# Nanobody substitutions against a DUF2147 domain-containing protein

The starting design was a nanobody that sat against a DUF2147 domain-containing protein from Alphaproteobacteria, mainly through its CDR3 loop.

Starting nanobody: QVQLQESGGGLVQAGGSLRLSCAASGNISRFSVMGWYRQAPGKEREFVASIVNSGGTKYADSVKGRFTISRDNAKNTVYLQMNSLKPEDTAVYYCAVKNSVFDLFGEPDRYWGQGTQVTVSS

Target: MKRITALALSLAFAPLSAIAQDATGLWQSAPSEETGAYITVQIGACQGAPEERCGVIRGVFNADGTPGAQDIVGEPIIWGMEPDGAGAWSGGTIWAPDQDKTYNSKMELSGADLEVSGCVLFICRAQTWTRVN

A model of the two together, with the target as the first chain:
Amino acid sequence: MKRITALALSLAFAPLSAIAQDATGLWQSAPSEETGAYITVQIGACQGAPEERCGVIRGVFNADGTPGAQDIVGEPIIWGMEPDGAGAWSGGTIWAPDQDKTYNSKMELSGADLEVSGCVLFICRAQTWTRVN
Amino acid sequence: QVQLQESGGGLVQAGGSLRLSCAASGNISRFSVMGWYRQAPGKEREFVASIVNSGGTKYADSVKGRFTISRDNAKNTVYLQMNSLKPEDTAVYYCAVKNSVFDLFGEPDRYWGQGTQVTVSS
Repeated sequence: MKRITALALSLAFAPLSAIAQDATGLWQSAPSEETGAYITVQIGACQGAPEERCGVIRGVFNADGTPGAQDIVGEPIIWGMEPDGAGAWSGGTIWAPDQDKTYNSKMELSGADLEVSGCVLFICRAQTWTRVN
Repeated sequence: QVQLQESGGGLVQAGGSLRLSCAASGNISRFSVMGWYRQAPGKEREFVASIVNSGGTKYADSVKGRFTISRDNAKNTVYLQMNSLKPEDTAVYYCAVKNSVFDLFGEPDRYWGQGTQVTVSS
């Protein structure tokens, strides 16, 4: 009963938590510092591993939002992202198209943002992706 | 793999003009950044000009107002129109291209041409 009273404060927002707790959806990468270009990535459950998250490039855009080169559209960019607590995934891999290299990867939700990291040994760099839909 | 073919170099008198071309080919259909660098005898290779997909350009201070970079995306080709040439513009000019659409680590690797000699006589 007393725990139910605290429920009214927290649970009233349950629908938003489904979106805020899952990286599934369409995301926009940070614009390139040099060109302003960006990609969009569709994140969802990995085939054959429903708890894992995978991402496929859906689009490439110039700084002005017009379509850029389409060579990489449809390519996997993140995979093997295993749940690592609420709103976080680790143990994955990210492909950096500009260098054609892969890195160990993790990601974490923060509201409308997704922090996506690539790591080489002990050095990590991160981008903030924003939800498109 | 990517192949770059420069052309248009040569010998020209001071005050003259040359137009360099660089056609890119290979398994990449379009580059987000195309540009030119040059290396004079006994000097380090230096930036000359660049152009991005959307048409934005950058120039070294030493060439502003005299050189114009342009690109033909359908031909995957970059051009450098060099006007009012000076003896100090004498160098090997290198075409360079890269993709820059997703920054995560460091600068993207550049693909380099073999270079074309530009000689400006006084």

Numbering is sequential along each chain, and residues belong to the nanobody unless labelled as the target's. In CDR3, Phe102, Leu104 and Phe105 covered largely hydrophobic surface, while Lys98 formed a salt bridge with target Glu34. CDR1 lay by target Ala69 and Asp71, and CDR2 by target Thr35. Every structure and outcome here was computed rather than measured.

## 1. Asp103Asn and Pro108Glu

Asp103 hydrogen-bonded to target Ser32, Glu33 and Gln127, and Pro108 rested against target Asp98. The mutant ranked worse than the start and could not be placed reliably. Glu108 may have been repelled by this acidic region.

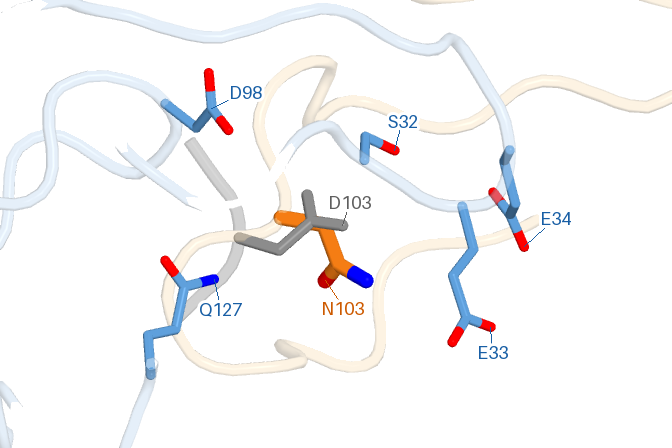
Asp103Asn, with the old side chain in gray, the new in orange, and target residues including Ser32, Glu33 and Asp98 in blue. Dashes in these pictures mark polar contacts in a single prediction; the description keeps to bonds found in a majority of the models.

## 2. Leu104Arg and Phe105Leu

Leu104 touched target Ile94 and Tyr103, while Phe105 lay across target Tyr103, Val120, Arg125 and their neighbours. The predicted effect was negative, and the pose was uncertain. Added charge and a lost ring probably suited this mostly nonpolar patch poorly.

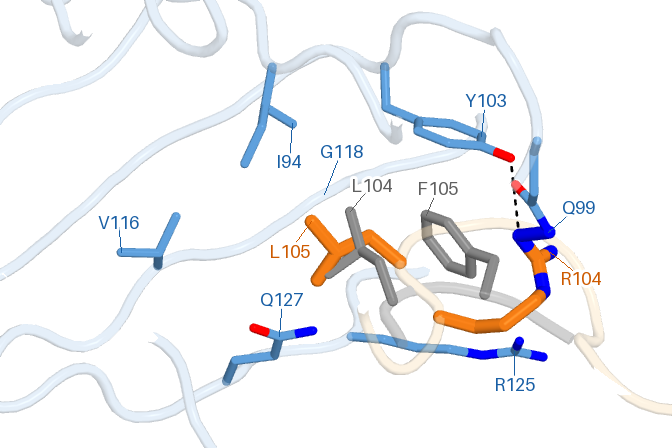
Leu104Arg and Phe105Leu beside target Ile94, Tyr103 and Arg125.

## 3. Ser100Arg and Phe102Asn

Ser100 hydrogen-bonded to target Ser32 and Thr35, and Phe102 sat among target Ile39, Ile77 and Trp129. This pair ranked worse, with no dependable pose. Crowding by arginine or burial of a polar amide could explain it.

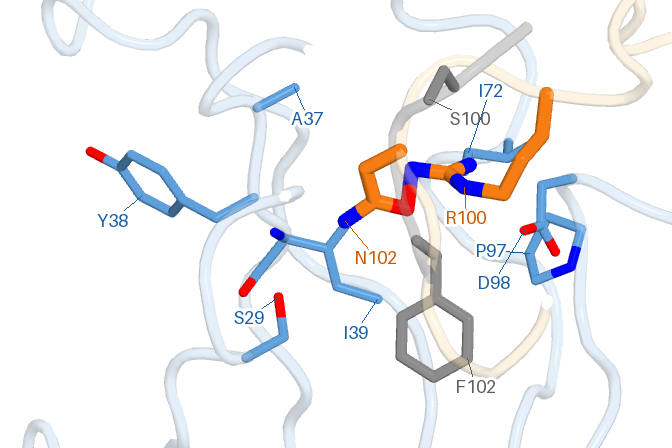
Ser100Arg and Phe102Asn with target Ala37, Ile39 and Asp98.

## 4. Asp103Gly and Glu107Pro

Both original residues faced like charges, Asp103 near target Asp98 and Glu107 near target Glu34. The ranking was essentially unchanged, so the start remained the running best. In a shifted pose, Gly103 made backbone hydrogen bonds to target Asp98 and Gln127, and Pro107 grazed target Gln99 and Arg125. Reduced repulsion and new CDR1 contacts may have offset hydrogen bonds lost by Ser100 and the Asp103 side chain.

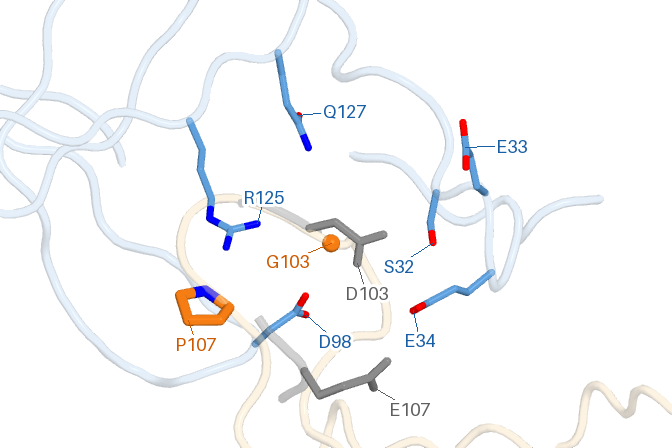
Asp103Gly and Glu107Pro near target Glu34, Asp98 and Gln127.

## 5. Ser100Gln and Phe105Asp

Ser100 bonded to target Ser32 and Thr35, and Phe105 covered target Tyr103 and Val120. The predicted effect was strongly negative. No reliable pose emerged, but a carboxylate would probably be costly to bury where the ring had been.

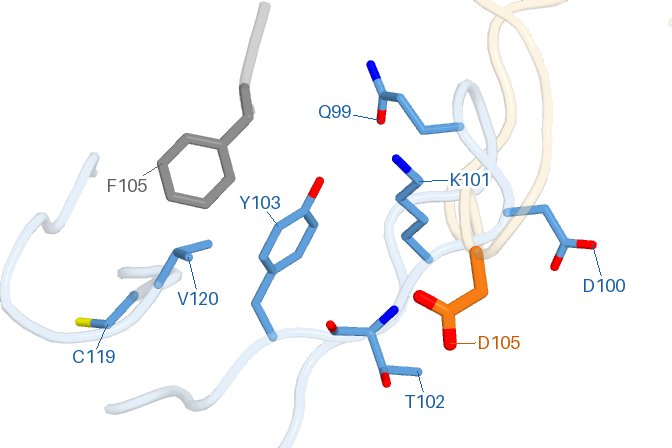
Phe105Asp, laid onto the earlier design's pose, near target Gln99, Tyr103 and Val120.

## 6. Leu104Asn and Phe105Tyr

Leu104 and Phe105 both leaned on target Tyr103. Their replacement ranked worse and left the placement unresolved. Both substitutions added polarity, which this patch may tolerate poorly even with an aromatic ring retained.

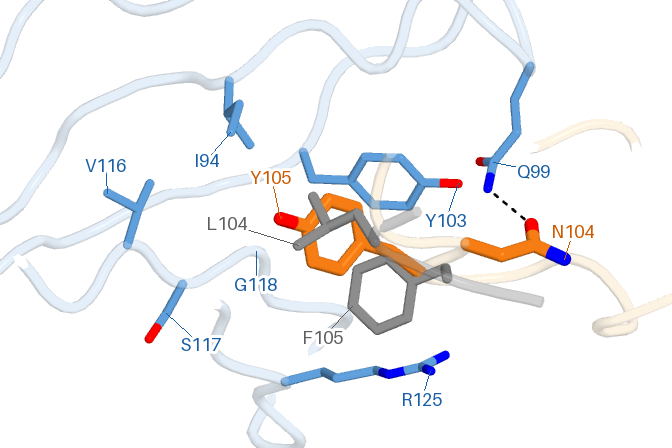
Leu104Asn and Phe105Tyr beside target Ile94, Tyr103 and Val116.

## 7. Asp103Leu and Pro108His

Asp103 hydrogen-bonded to target Ser32 and the Glu33 backbone, while Pro108 touched target Asp98. The predicted effect was negative, without a trustworthy pose. Since the Gly103 mutant had managed without the carboxylate, leucine's bulk or the histidine may have been responsible.

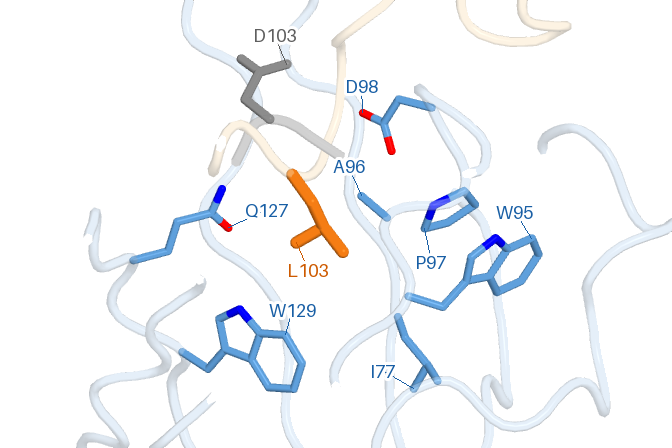
Asp103Leu with target Ile77, Ala96 and Trp129.

## 8. Asp103Pro

Besides its side-chain contacts, Asp103 made a backbone hydrogen bond to target Gln127. Proline ranked worse, and its contacts could not be established. It lacks an amide hydrogen and restricts the backbone, so it may have disrupted bonding that aspartate and glycine both allowed.

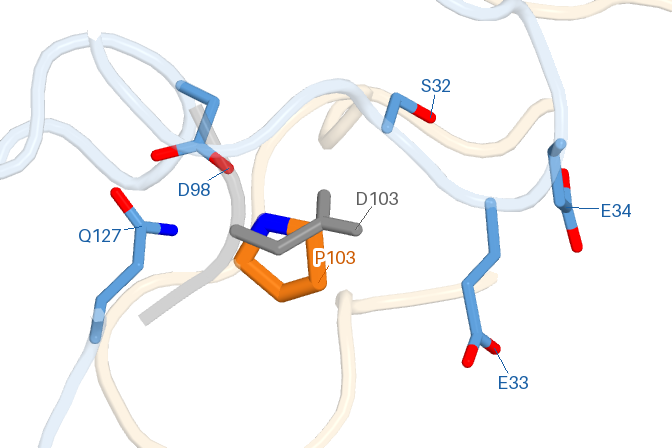
Asp103Pro near target Ser32, Asp98 and Gln127.

## 9. Arg30Phe

Arg30 in CDR1 rested on target Ala69. The substitution had a negative predicted effect and gave no clear pose. A flexible, positive side chain probably suited the nearby target Asp71 better than a neutral ring did.

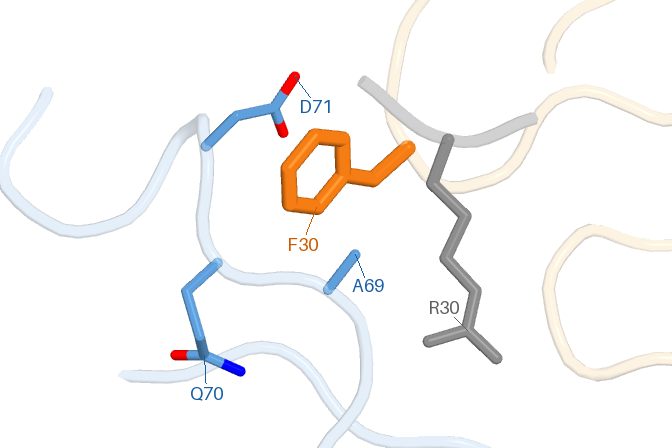
Arg30Phe beside target Ala69, Gln70 and Asp71.

## 10. Phe102Met and Phe105Ile

Phe102 nestled against target Ile39 and Trp129, and Phe105 against target Tyr103. The mutant ranked worse, its placement uncertain. Both replacements were hydrophobic, suggesting that ring shape or size mattered at one or both positions.

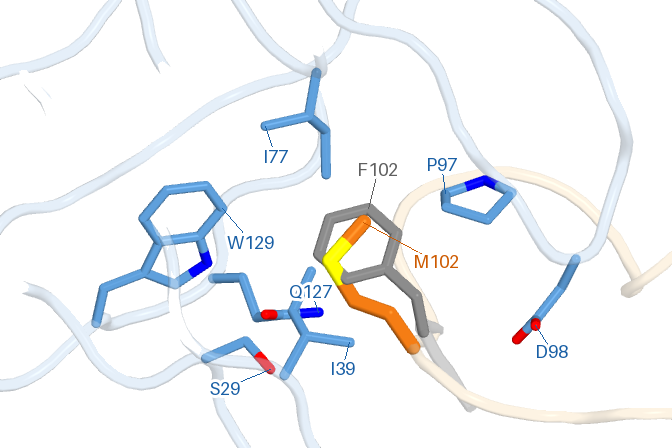
Phe102Met among target Ile39, Ile77 and Trp129.

## 11. Val52Leu

Val52 in CDR2 touched target Thr35. This mutant ranked far better and became the running best. Leu52 still touched target Thr35, but the pose shifted: Arg30 gained a salt bridge to target Asp71, Phe31 reached target Ile72 and Asp98, and Ser100 lost its bonds to target Ser32 and Thr35. The longer side chain may have reseated the nanobody. Similar changes accompanied mutant 4 without benefit, however, so the contacts did not fully explain the gain.

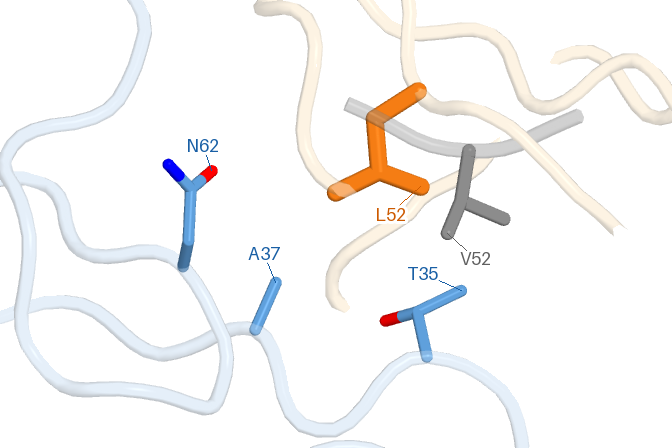
Val52Leu with target Thr35, Ala37 and Asn62.

## 12. Phe102His and Pro108Asn

With Leu52 carried forward, Phe102 lay among target Ala37, Tyr38, Ile39 and Val60, while Pro108 only brushed target Gln99. The predicted effect was strongly negative, with no settled pose. The more polar ring at 102 seemed the likelier cause, though it was not tested alone.

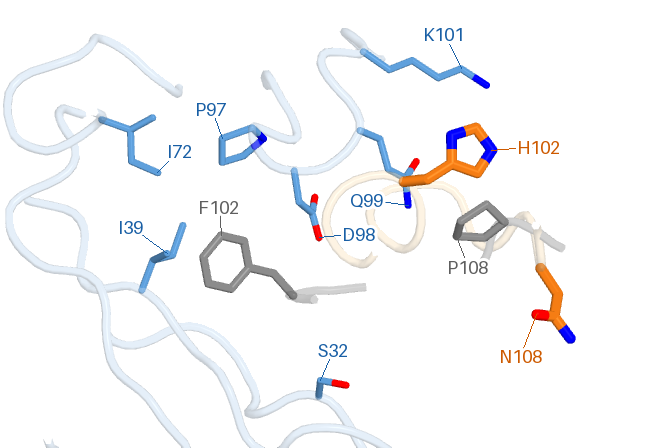
Phe102His and Pro108Asn, laid onto the earlier design's pose, near target Ile39, Asp98 and Gln99.

## 13. Ser100Gly and Leu104Lys

Ser100 now hydrogen-bonded to target Asp98 and Gln99, and Leu104 contacted target Ala96 and Gln127. The pair ranked far worse and could not be positioned with confidence. Losing the hydroxyl may have loosened the loop, or lysine's charge may have been unwelcome at a nonpolar contact.

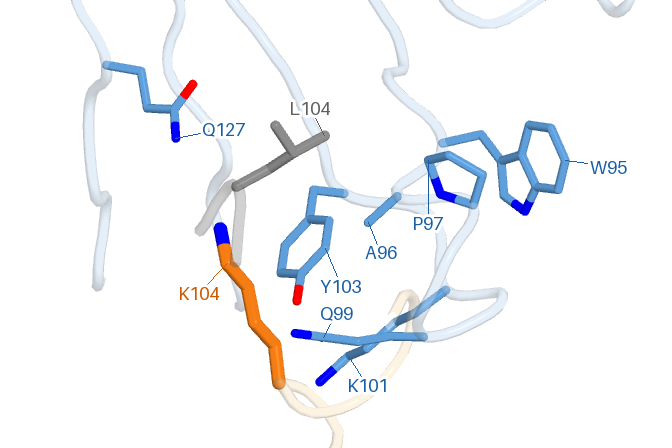
Leu104Lys, laid onto the earlier design's pose, beside target Ala96, Tyr103 and Gln127.

## 14. Phe102Gln

Phe102 occupied the surface around target Ile39, Val60 and Pro97. On its own, this substitution had a strongly negative predicted effect. The pose was unreliable, but the result pointed to a need for a large nonpolar ring, consistent with every other replacement here.

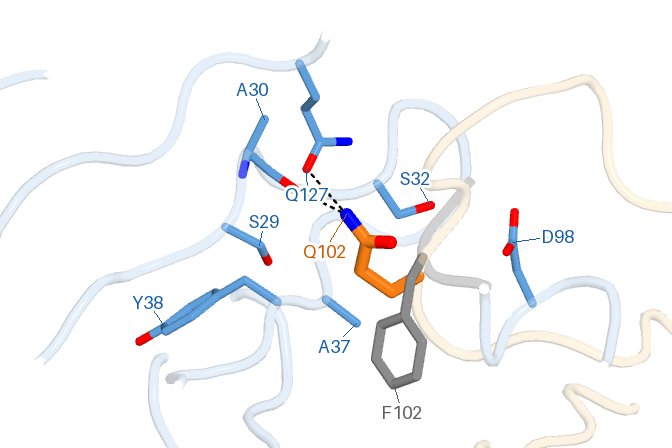
Phe102Gln near target Ala37, Tyr38 and Asp98.

## 15. Phe31Ile and Phe105Leu

Phe31 touched target Ala69, Ile72 and Asp98, while Phe105 spanned target Ile94, Tyr103, Val116 to Gly118, and Arg125. The mutant ranked far worse. The pose moved, Ile31 had no consistent contact, and Leu105 kept target Tyr103, Gly118 and Arg125 but lost the rest of that patch. The smaller side chains probably could not cover what the rings had.

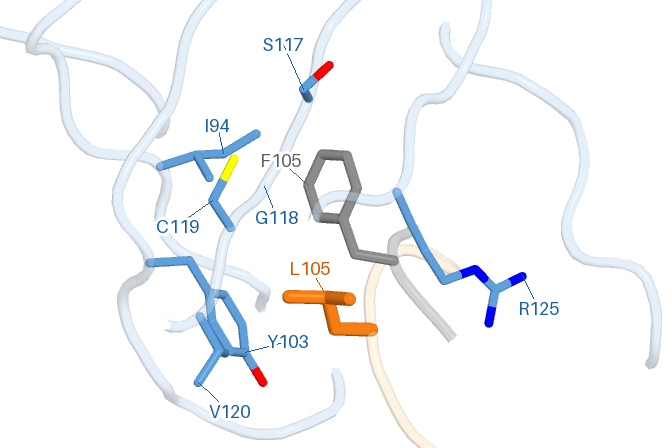
Phe105Leu with target Tyr103, Gly118 and Arg125.

## 16. Ser29Gly and Phe31Ile

The nanobody's Ser29 hydrogen-bonded to the backbone of target Asp98, and Phe31 lay against target Ala69, Ile72 and Asp98. Here the predicted effect was negative. Gly29 made no lasting contact, Ile31 no longer reached target Ala69, and Leu104 lost target Ala96. Either the missing hydroxyl or the reduced packing could have contributed.

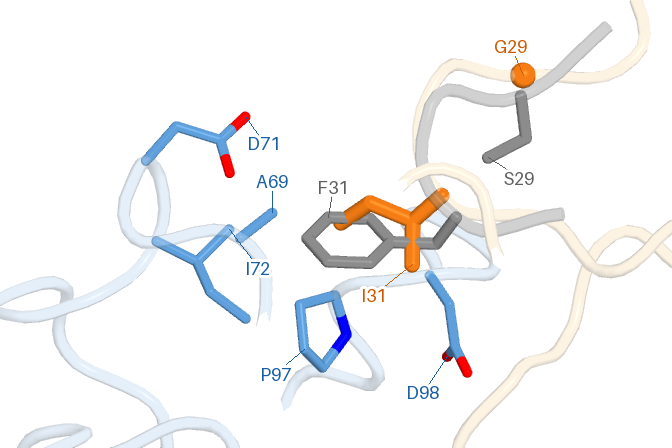
Ser29Gly and Phe31Ile beside target Ala69, Ile72 and Asp98.

## 17. Phe31Trp and Ser54Lys

Phe31 contacted target Ala69, Ile72 and Asp98, while Ser54 hydrogen-bonded to target Asn62 and touched target Gly68. The mutant ranked better, and both substitutions were carried forward. Trp31 kept the same partners, Lys54 found no regular one, and Tyr37 and Ser50 gained hydrogen bonds to target Glu34. The larger ring may have filled its site more fully, although neither substitution was isolated.

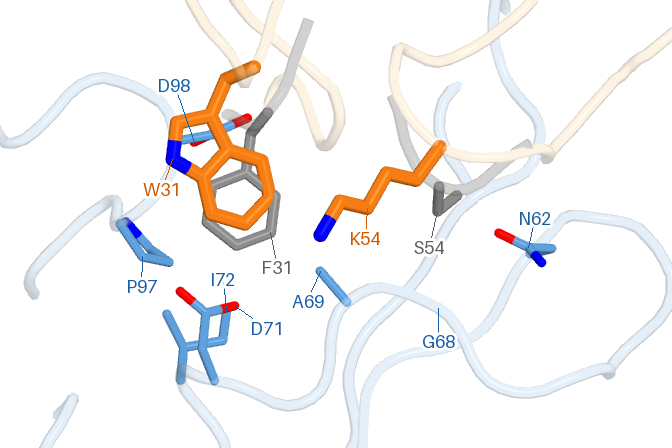
Phe31Trp and Ser54Lys with target Asn62, Ala69, Ile72 and Asp98.

## 18. Gly56Tyr and Pro108Gly

Gly56 scarcely reached target Asn62, and Pro108 skimmed target Gln99. The predicted effect was positive, making this the running best. Tyr56 lay along target Asn62, Ala63 and Asp64, while Gly108 stayed peripheral. Trp31 also gained target Val60, and Lys54 reached target Ala69. Tyrosine's added surface was a plausible reason, but a more flexible CDR3 may also have helped.

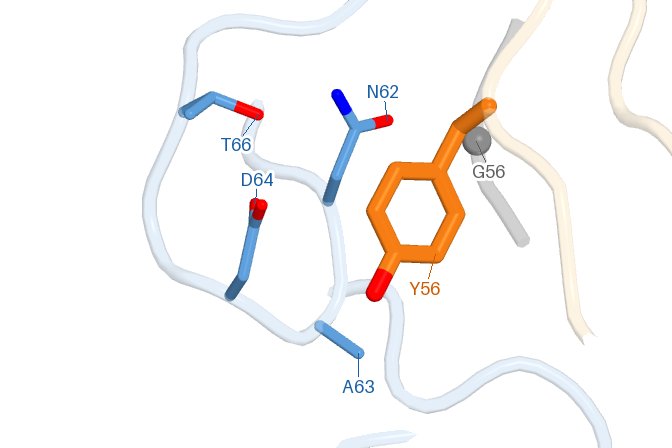
Gly56Tyr beside target Asn62, Ala63 and Asp64.

## The final design

The best design overall combined Phe31Trp, Val52Leu, Ser54Lys, Gly56Tyr and Pro108Gly. It ranked far better than the start, and its interface was predicted with confidence.

Final nanobody: QVQLQESGGGLVQAGGSLRLSCAASGNISRWSVMGWYRQAPGKEREFVASILNKGYTKYADSVKGRFTISRDNAKNTVYLQMNSLKPEDTAVYYCAVKNSVFDLFGEGDRYWGQGTQVTVSS

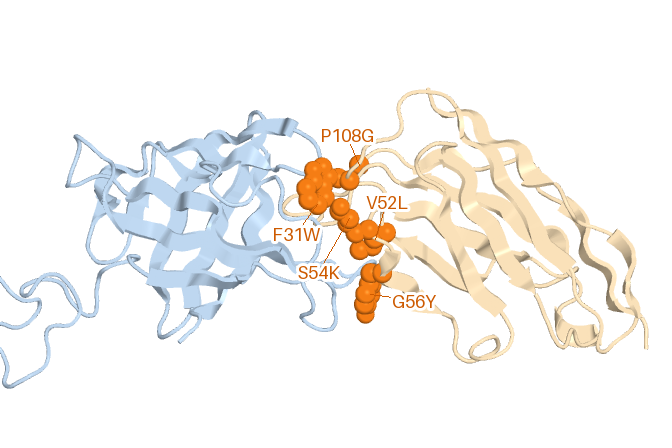
The final complex, with the target in pale blue, the nanobody in pale orange, and side chains that differ from the start as orange spheres.

## What the predictions favored

The predictions favored a hydrophobic CDR3 core, with Phe102 against target Ile39 and Val60, Leu104 against target Ala96, and Phe105 against target Ile94 and Tyr103. Leucine at 52, beside target Thr35, gave the only gain traced to a single substitution. Large aromatics at 31 and 56 broadened the interface, though each arrived with a partner substitution. Positive side chains at 30, 98 and 110 complemented target Asp71 and Glu34.

The clearest changes to avoid were a polar residue at 102, proline at 103 and phenylalanine at 30. Paired substitutions also argued against polar or charged residues at 104, isoleucine at 31, and replacing Ser100 or Phe105.